# Designing an antibody against a lysine-rich face of SepF

How can a binder grip a surface where charged and oily side chains sit side by side? Lysines are flexible and costly to strip of water, while nonpolar patches need a closely fitting cover. The cell division protein SepF from Candidatus Altiarchaeales presents both, on a site built from a helix and neighbouring loops and strands.

The binder is an antibody Fv, numbered sequentially along each chain. All structures and binding changes here are computed predictions, not measurements.

Target: MGVLDIFSGGKPGREEEIDINEFLEGISHVDEDTAKAWVEVMKLERAEDVDSITSKLEANNIVVIDISPMLKNKEGIKKSVMELKKVCLEIDGDIGRVSSHQIIAVPEGMRVRKS

Starting antibody: VH: QVQLPESGPRLVKPSETLSLTCSVSGESIDPWIDESTWIRQHPGKGLEWIGNILQIRGENYSPSLKTRLTISIDTSKNQFYLRLNSATAADTAVYYCARDTEGDEESETLVDSLAVWGQGTTVTVSS VL: DIVMTQSPLSLPVTPGEPASISCRSSQSLLNSDGNYQLDWYLQKPGQSPQLLIYLASKRFSGVPDRFSGSGSGTYFTLKISRVEAEDVGVYYCMQSFDDLYTFGQGTKVEIK

Predicted complex (target, then binder):
Amino acid sequence: MGVLDIFSGGKPGREEEIDINEFLEGISHVDEDTAKAWVEVMKLERAEDVDSITSKLEANNIVVIDISPMLKNKEGIKKSVMELKKVCLEIDGDIGRVSSHQIIAVPEGMRVRKS
Amino acid sequence: QVQLPESGPRLVKPSETLSLTCSVSGESIDPWIDESTWIRQHPGKGLEWIGNILQIRGENYSPSLKTRLTISIDTSKNQFYLRLNSATAADTAVYYCARDTEGDEESETLVDSLAVWGQGTTVTVSS
Amino acid sequence: DIVMTQSPLSLPVTPGEPASISCRSSQSLLNSDGNYQLDWYLQKPGQSPQLLIYLASKRFSGVPDRFSGSGSGTYFTLKISRVEAEDVGVYYCMQSFDDLYTFGQGTKVEIK
Repeated sequence: MGVLDIFSGGKPGREEEIDINEFLEGISHVDEDTAKAWVEVMKLERAEDVDSITSKLEANNIVVIDISPMLKNKEGIKKSVMELKKVCLEIDGDIGRVSSHQIIAVPEGMRVRKS
Repeated sequence: QVQLPESGPRLVKPSETLSLTCSVSGESIDPWIDESTWIRQHPGKGLEWIGNILQIRGENYSPSLKTRLTISIDTSKNQFYLRLNSATAADTAVYYCARDTEGDEESETLVDSLAVWGQGTTVTVSS
Repeated sequence: DIVMTQSPLSLPVTPGEPASISCRSSQSLLNSDGNYQLDWYLQKPGQSPQLLIYLASKRFSGVPDRFSGSGSGTYFTLKISRVEAEDVGVYYCMQSFDDLYTFGQGTKVEIK
């Protein structure tokens, strides 16, 4: 499963010459039993969600986090991001901004790079 | 102790770019959680918030200035910047930089308000 | 933009007496955690502004306990229980609820 639709969730897919859903249906399915790790797509709706995100990172997964539910809670989002940064540092991972409302946390040995 | 000296030309000619630097000392800028802010104060007037940068929220600019304003950050130099294009006499003011303070893990209190201010620098836009 | 309106704009005080400054917002400042995104700042003569109160009612580190903040919804108050000479200056409220922050006009506190 591609992450493009998740990252561009606010972008109008219908304005493109390519129907993204139709294109993705044409791609062979990946056998989930052979996955070494997952890219988890999660929302940060409240402070307790950091625990769930941390569990995924500790299981060596990438987590893409939609922070839009907490944008108007400045103290809460700052505290949550600080906790996630501490977790990523402890596991030798990384954290970065993907879009205005999405951040990505990566597990041990990975780094987020902007090109 | 955290300090935020502002620097840059004190005299700017009309139509030129007003450029200021805020140098942060005493702590590192964490662009993810630290809000870096510019405020100005016209002679004899009140405070005017002009914009900020915080990586998880992006850049936010006062509507009256946003077509001319750029705020940016360089974490390797521990500095953030103000650029205001096409300066006019109406941009004459004292310019302040300000930041929230970084909470540590021993502190239960996260202060995301403008806890630390620079001393201010006067910029005059004049021929 | 959220408009912040302070009253009074000028407040002559006698040392030792209480003082009160109000700030009204054009919309509620209540965030999803149940906190009000309202700060109070003091700019003493010739100085940079300094934070006094954040989240409507919390005193910043080092601020004397004669300063207190209160309020809810759209109406907020800063109180000084006993004014001292060093409390003179201009007091500002600021909202940080919206992405676009705004200051009130300021209240000049000066000794009679």

At the start, heavy-chain Trp32 lies against a largely nonpolar target patch that includes Val81, Ile95 and Ile103. Heavy-chain Asp30, heavy-chain Asp100 and light-chain Asp98 pair with the target's Lys85, Lys78 and Lys72, respectively. Each design is compared with its parent, the best design up to that point.

## Design 1

With isoleucine in place of Leu110 and tyrosine in place of Asp112, both in heavy-chain CDR-H3, does the antibody bind more tightly or more loosely?

More tightly, by prediction. Asp112 rested only against the target's Lys74, whereas tyrosine lies along Lys74, Glu75 and Lys78. Ile110 keeps leucine's contact with target Met82 but gives up Lys79. Elsewhere, light-chain Gln37 gains a hydrogen bond to target Glu75, and heavy-chain Ile56 leaves target Val81.

An aromatic ring suits the hydrocarbon stems of lysines, which may explain the gain, but neither edit is tested alone. Both carry forward into the new parent.

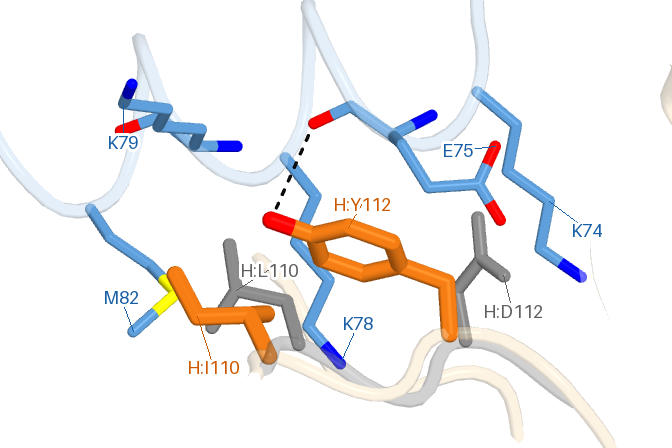
Heavy-chain Ile110 and Tyr112 (orange) replace leucine and aspartate (gray) near target Lys74, Glu75, Lys78, Lys79 and Met82 (blue). These views use one predicted model apiece and draw its polar contacts as dashes; the text follows the consensus of the predictions, so the two can differ.

## Design 2

What is the verdict on tyrosine in place of heavy-chain Gly103, in CDR-H3?

Very favourable: predicted binding improves greatly. Neither residue makes a lasting target contact, but the surroundings change. Heavy-chain Ile33 gains a backbone hydrogen bond to target Lys78, and heavy-chain Glu35 settles against that lysine in a salt bridge. Light-chain Gln37 and Tyr101 lose their hydrogen bonds to target Glu75 and Lys74, respectively.

Replacing flexible glycine may steady the loop in a shape that lets other residues engage Lys78. This design becomes the parent.

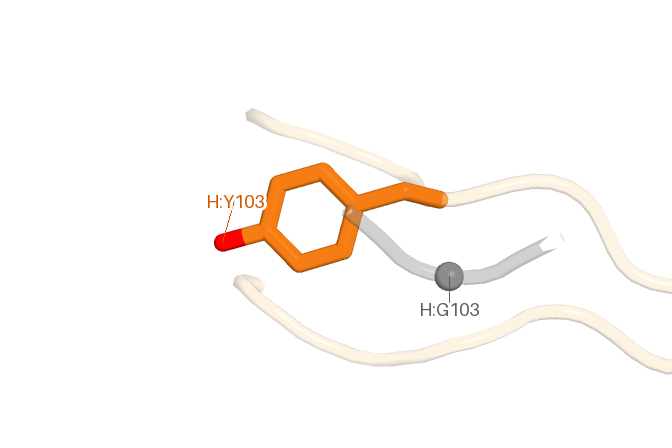
Tyrosine replaces heavy-chain Gly103, with the old binder laid onto the new pose and no target residue close enough to draw.

## Design 3

How does asparagine in place of light-chain Asp33, in CDR-L1, stack up against the parent?

Far behind it in predicted binding. Asparagine still hydrogen-bonds to target Asn73 but no longer nestles against it. Light-chain Asn31 loses its hydrogen bond to Asn73, and heavy-chain Ile56 comes away from target Lys78. A new hydrogen bond from light-chain Asn35 to target Glu75 does not compensate.

The side chains are nearly the same size, so the negative charge may be what matters beside this lysine-flanked target loop. Asp33 stays.

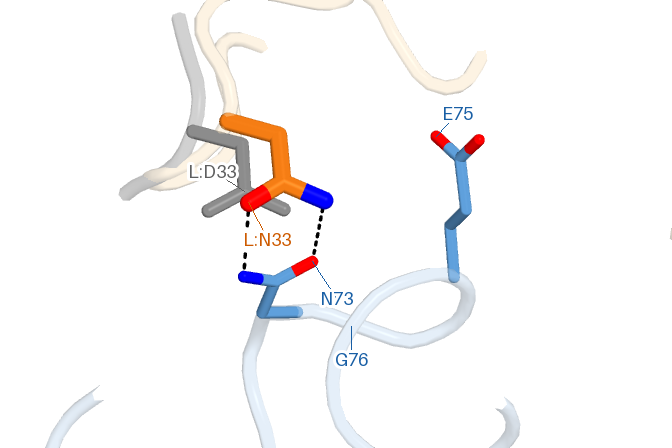
Asparagine replaces light-chain Asp33 near target Asn73, Glu75 and Gly76.

## Design 4

Does aspartate in place of heavy-chain Glu108, in CDR-H3, tighten or loosen binding?

Neither; it is predicted to bind about as well. The edit shortens the side chain and keeps its charge, and neither version has a steady hold on the target. The parent is retained.

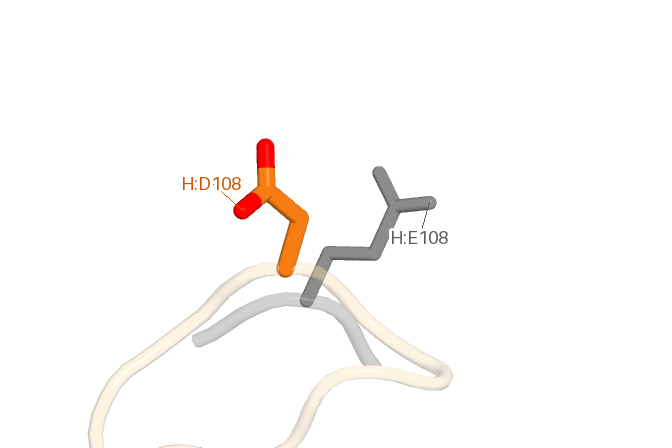
Aspartate replaces heavy-chain Glu108, with no target residue near enough to show.

## Design 5

What is the verdict on leucine in place of heavy-chain Glu102, in CDR-H3?

Very unfavourable, with much weaker predicted binding. Glu102 has no persistent target contact, yet with leucine the antibody cannot be placed reliably on the target. The contacts offer no explanation, though the acid might support the loop's shape or attract this basic surface from a distance. Glu102 stays.

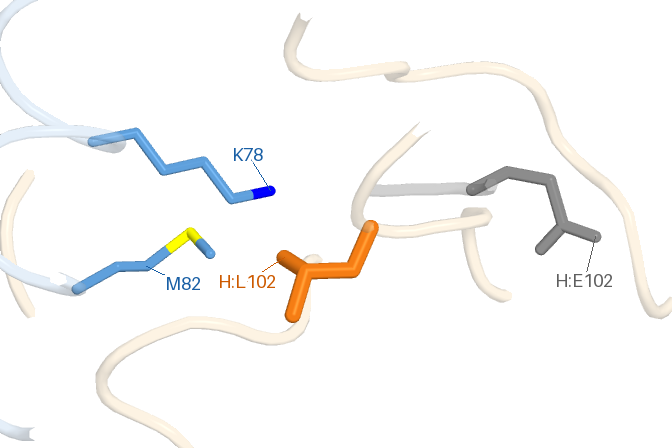
Leucine replaces heavy-chain Glu102, shown with target Lys78 and Met82.

## Design 6

How does arginine in place of light-chain Gln37, in CDR-L1, compare with the parent?

Its predicted binding falls far behind. Glutamine only grazes target Asn73, Lys74 and Glu75, and the arginine variant has no dependable docked arrangement. Although Glu75 might seem a partner for arginine, the edit also brings bulk and positive charge close to Lys74, a plausible source of trouble. Gln37 stays.

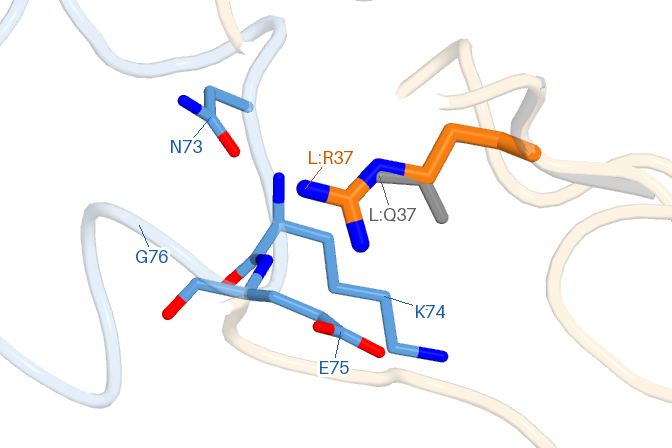
Arginine replaces light-chain Gln37 near target Asn73, Lys74, Glu75 and Gly76, with the variant laid onto the earlier pose.

## Design 7

With asparagine in place of light-chain Ser96, in CDR-L3, is binding tighter or looser?

Tighter than the parent's, as modelled. Serine hardly reaches target Lys74, while the longer asparagine rests against it, and light-chain Gln37 gains a hydrogen bond to that lysine's backbone. In exchange, heavy-chain Gln55 loses a backbone hydrogen bond to target Arg97, and light-chain Asp33 sits less snugly on target Asn73.

A slightly larger, neutral polar group seems to close the space around Lys74. This design becomes the parent.

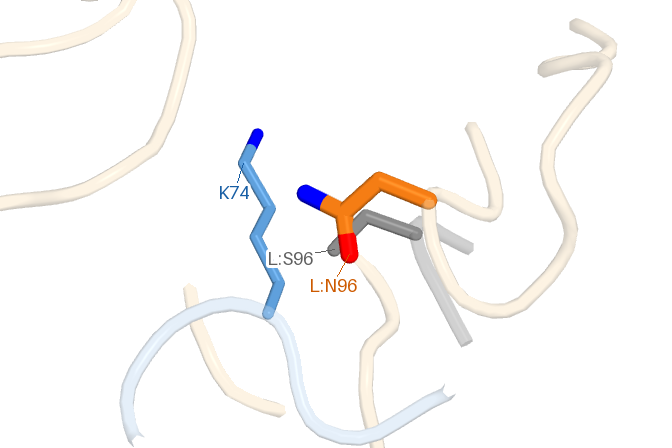
Asparagine replaces light-chain Ser96 beside target Lys74.

## Design 8

What is the verdict on aspartate in place of heavy-chain Glu108 in this new parent?

Neutral: predicted binding is essentially unchanged. Again neither acid engages the target steadily, so side-chain length appears to matter little here. Glu108 is kept.

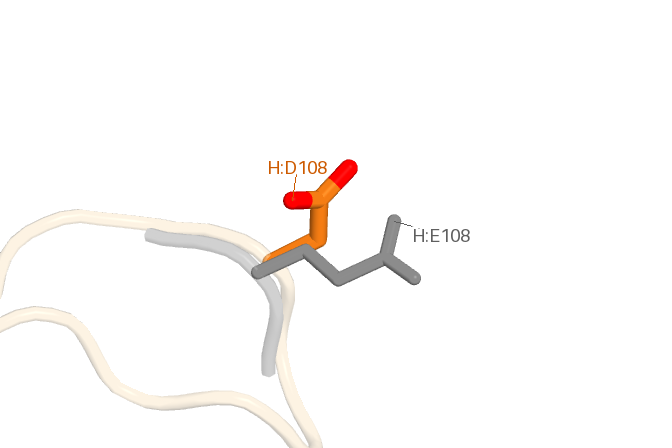
Aspartate replaces heavy-chain Glu108, with no target residue within drawing range.

## Design 9

How does arginine in place of heavy-chain Ser36, in CDR-H1, stack up?

Far behind the parent in expected binding. Serine makes no steady target contact, and the arginine variant's placement is uncertain, so contacts cannot explain the drop. A large cation might crowd the antibody's own structure or disturb neighbouring Glu35, which now pairs with target Lys74 and Lys78. Ser36 stays.

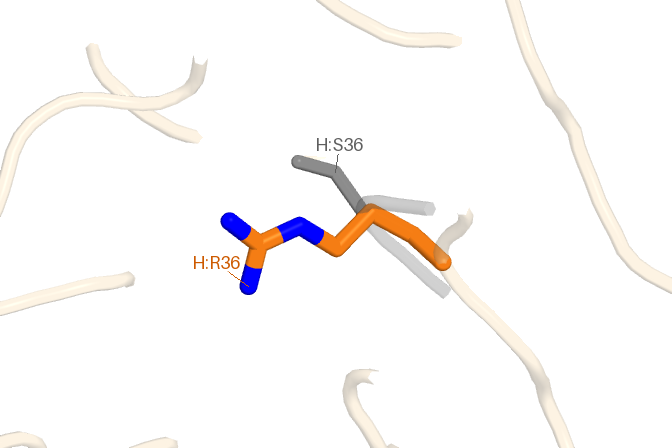
Arginine replaces heavy-chain Ser36, with no target residue close enough to draw.

## Design 10

Does valine in place of heavy-chain Arg57, in CDR-H2, make binding tighter or looser?

Much looser, the prediction says. Arginine brushes target Leu71, Lys74 and Arg97, whereas valine makes no lasting contact. Heavy-chain Ile56 leaves target Lys78, and light-chain Gln37 and Asn96 lose their hold on Lys74, although heavy-chain Gln55 regains its bond to Arg97.

Removing a positive charge near lysines might look helpful, but the short, branched replacement apparently unsettles the wider fit. Arg57 stays.

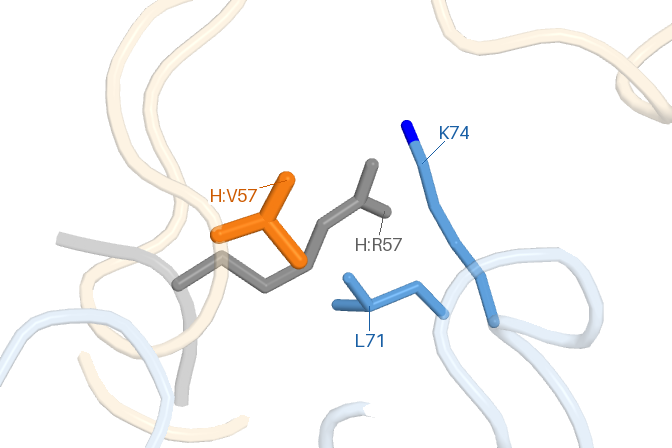
Valine replaces heavy-chain Arg57 near target Leu71 and Lys74.

## Design 11

What is the verdict on asparagine in place of heavy-chain Asp100, in CDR-H3?

Unfavourable, with weaker predicted binding. Aspartate forms salt bridges with target Lys74 and Lys78; neutral asparagine merely skims Lys78. Heavy-chain Glu35 loses its salt bridge to Lys74 and its close fit against Lys78, and heavy-chain Ile33 loses its backbone bond to Lys78. Heavy-chain Ile56 gains contact with target Ile103, while heavy-chain Arg57 moves against the like-charged Lys74.

The charge on Asp100 probably organizes this whole cluster, and it is kept.

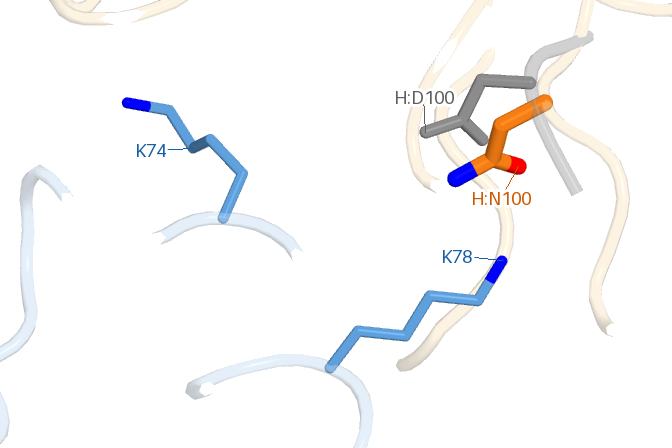
Asparagine replaces heavy-chain Asp100 near target Lys74 and Lys78.

## Design 12

How does the combination of leucine in place of heavy-chain Glu102 and asparagine in place of light-chain Tyr36, in CDR-L1, compare with the parent?

It trails far behind in predicted binding. Neither position holds the target before or after. Even so, heavy-chain Ile33 loses its backbone bond to target Lys78, and heavy-chain Glu35 loses its fit against Lys78 and its salt bridge to Lys74.

Leucine alone was very costly in Design 5 and could account for this, leaving the light-chain edit's effect unknown. Neither is kept.

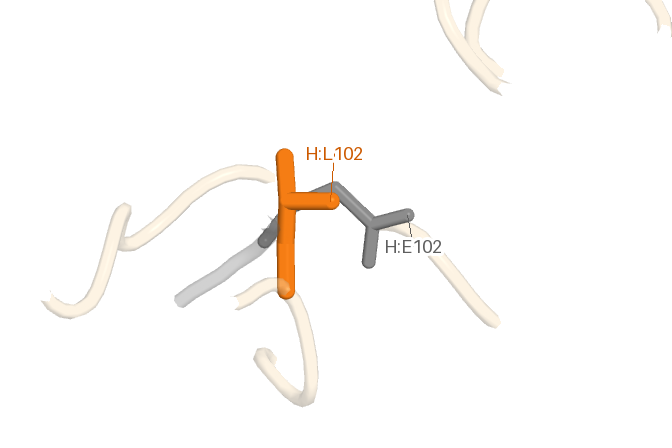
Leucine replaces heavy-chain Glu102, with no target residue near enough to show.

## Design 13

With histidine in place of light-chain Asp33, does the antibody bind more tightly or more loosely?

Far more loosely, by prediction. Aspartate hydrogen-bonds to target Asn73, while the histidine variant yields no trustworthy binding arrangement. Histidine and asparagine can both form hydrogen bonds, but both lack the negative charge, which strengthens the inference that an acid suits this spot. Asp33 stays.

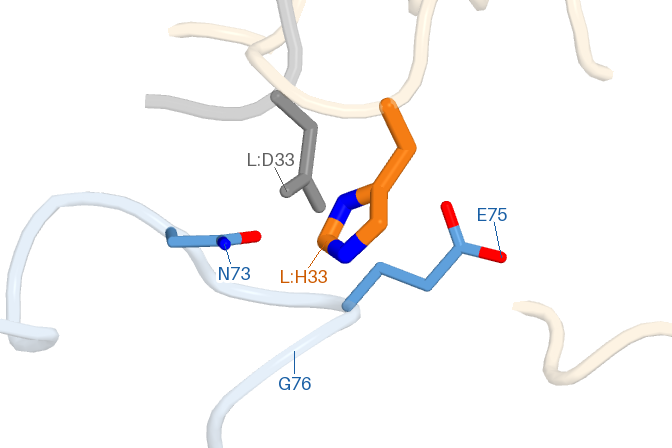
Histidine replaces light-chain Asp33 near target Asn73, Glu75 and Gly76.

## Design 14

What is the verdict on leucine in place of light-chain Phe97, in CDR-L3?

Unfavourable: modelled binding weakens. Phenylalanine lies against target Lys72, whereas leucine only grazes Leu71 and Lys72. Light-chain Gln37 and Asn96 also let go of target Lys74, though heavy-chain Gln55 recovers its bond to target Arg97. The broad ring probably supports the lysine stem better and helps position neighbouring Asn96. Phe97 stays.

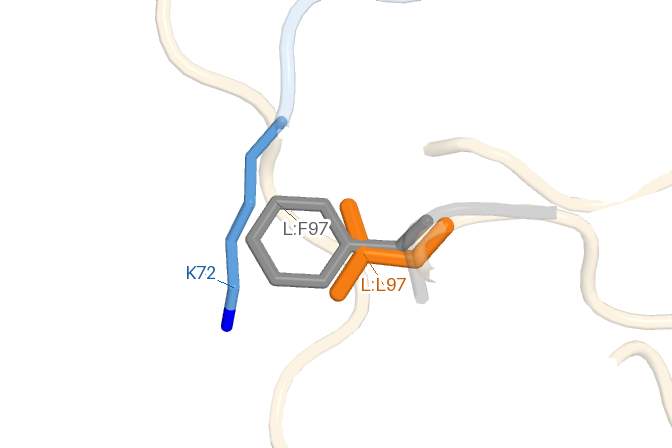
Leucine replaces light-chain Phe97 beside target Lys72.

## Design 15

How does tyrosine in place of heavy-chain Ile110 stack up against the parent?

Behind it in predicted binding. Isoleucine now only brushes target Met82, while tyrosine presses against Lys79 and Met82. Heavy-chain Glu102 also reaches Met82, and heavy-chain Thr101 and Val111 gain backbone hydrogen bonds to target Lys78. However, heavy-chain Ile33 loses its bond and close fit to Lys78, and heavy-chain Glu35 its salt bridge to Lys74.

The larger ring seems to buy CDR-H3 contact at the expense of a more valuable CDR-H1 grip. Ile110 stays.

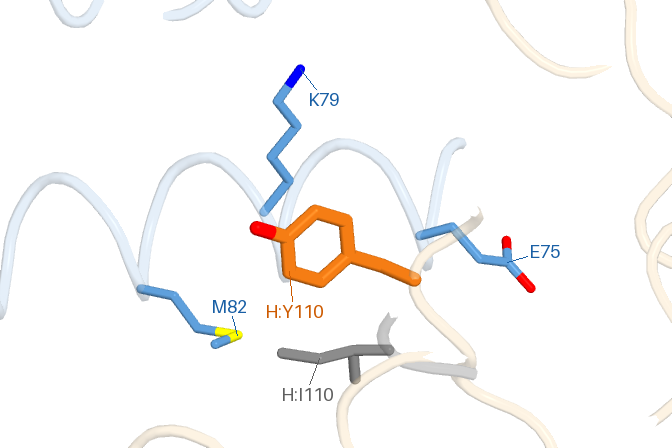
Tyrosine replaces heavy-chain Ile110 near target Glu75, Lys79 and Met82, with the old binder laid onto the new pose.

## What this target wants from a binder

Design 7 is the best overall, carrying heavy-chain Tyr103, Ile110 and Tyr112 and light-chain Asn96. It is predicted to bind far better than the starting antibody, with a confidently modelled interface.

Final antibody: VH: QVQLPESGPRLVKPSETLSLTCSVSGESIDPWIDESTWIRQHPGKGLEWIGNILQIRGENYSPSLKTRLTISIDTSKNQFYLRLNSATAADTAVYYCARDTEYDEESETIVYSLAVWGQGTTVTVSS VL: DIVMTQSPLSLPVTPGEPASISCRSSQSLLNSDGNYQLDWYLQKPGQSPQLLIYLASKRFSGVPDRFSGSGSGTYFTLKISRVEAEDVGVYYCMQNFDDLYTFGQGTKVEIK

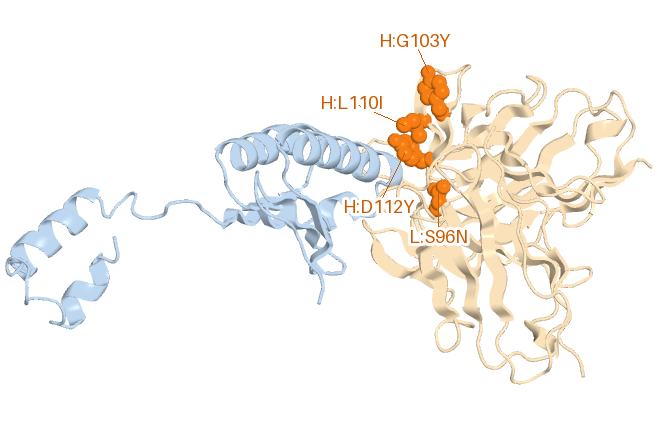
The final complex shows the target in pale blue, the binder in pale orange and the side chains that differ from the start as orange spheres.

The predictions favor surrounding target Lys74 and Lys78 with acids at heavy-chain positions 35 and 100, alongside heavy-chain Tyr112 and neutral polar light-chain Gln37 and Asn96. At the target's Lys72 and Asn73 loop, they favor an aromatic ring at light-chain position 97 and an acid at light-chain position 33. Heavy-chain Trp32, Ile33 and Ile56 cover the nonpolar surface, while heavy-chain Asp30 and light-chain Asp98 pair with target Lys85 and Lys72, though these positions are never varied.

Residues with little or no direct contact count too: the predictions favor Tyr103, Glu102, Arg57 and small Ser36 in the heavy chain. They argue against neutralizing the acids at heavy-chain 100 and 102 or light-chain 33, introducing arginine at heavy-chain 36 or light-chain 37, and adding bulk at heavy-chain 110 that loosens the grip on the central lysines.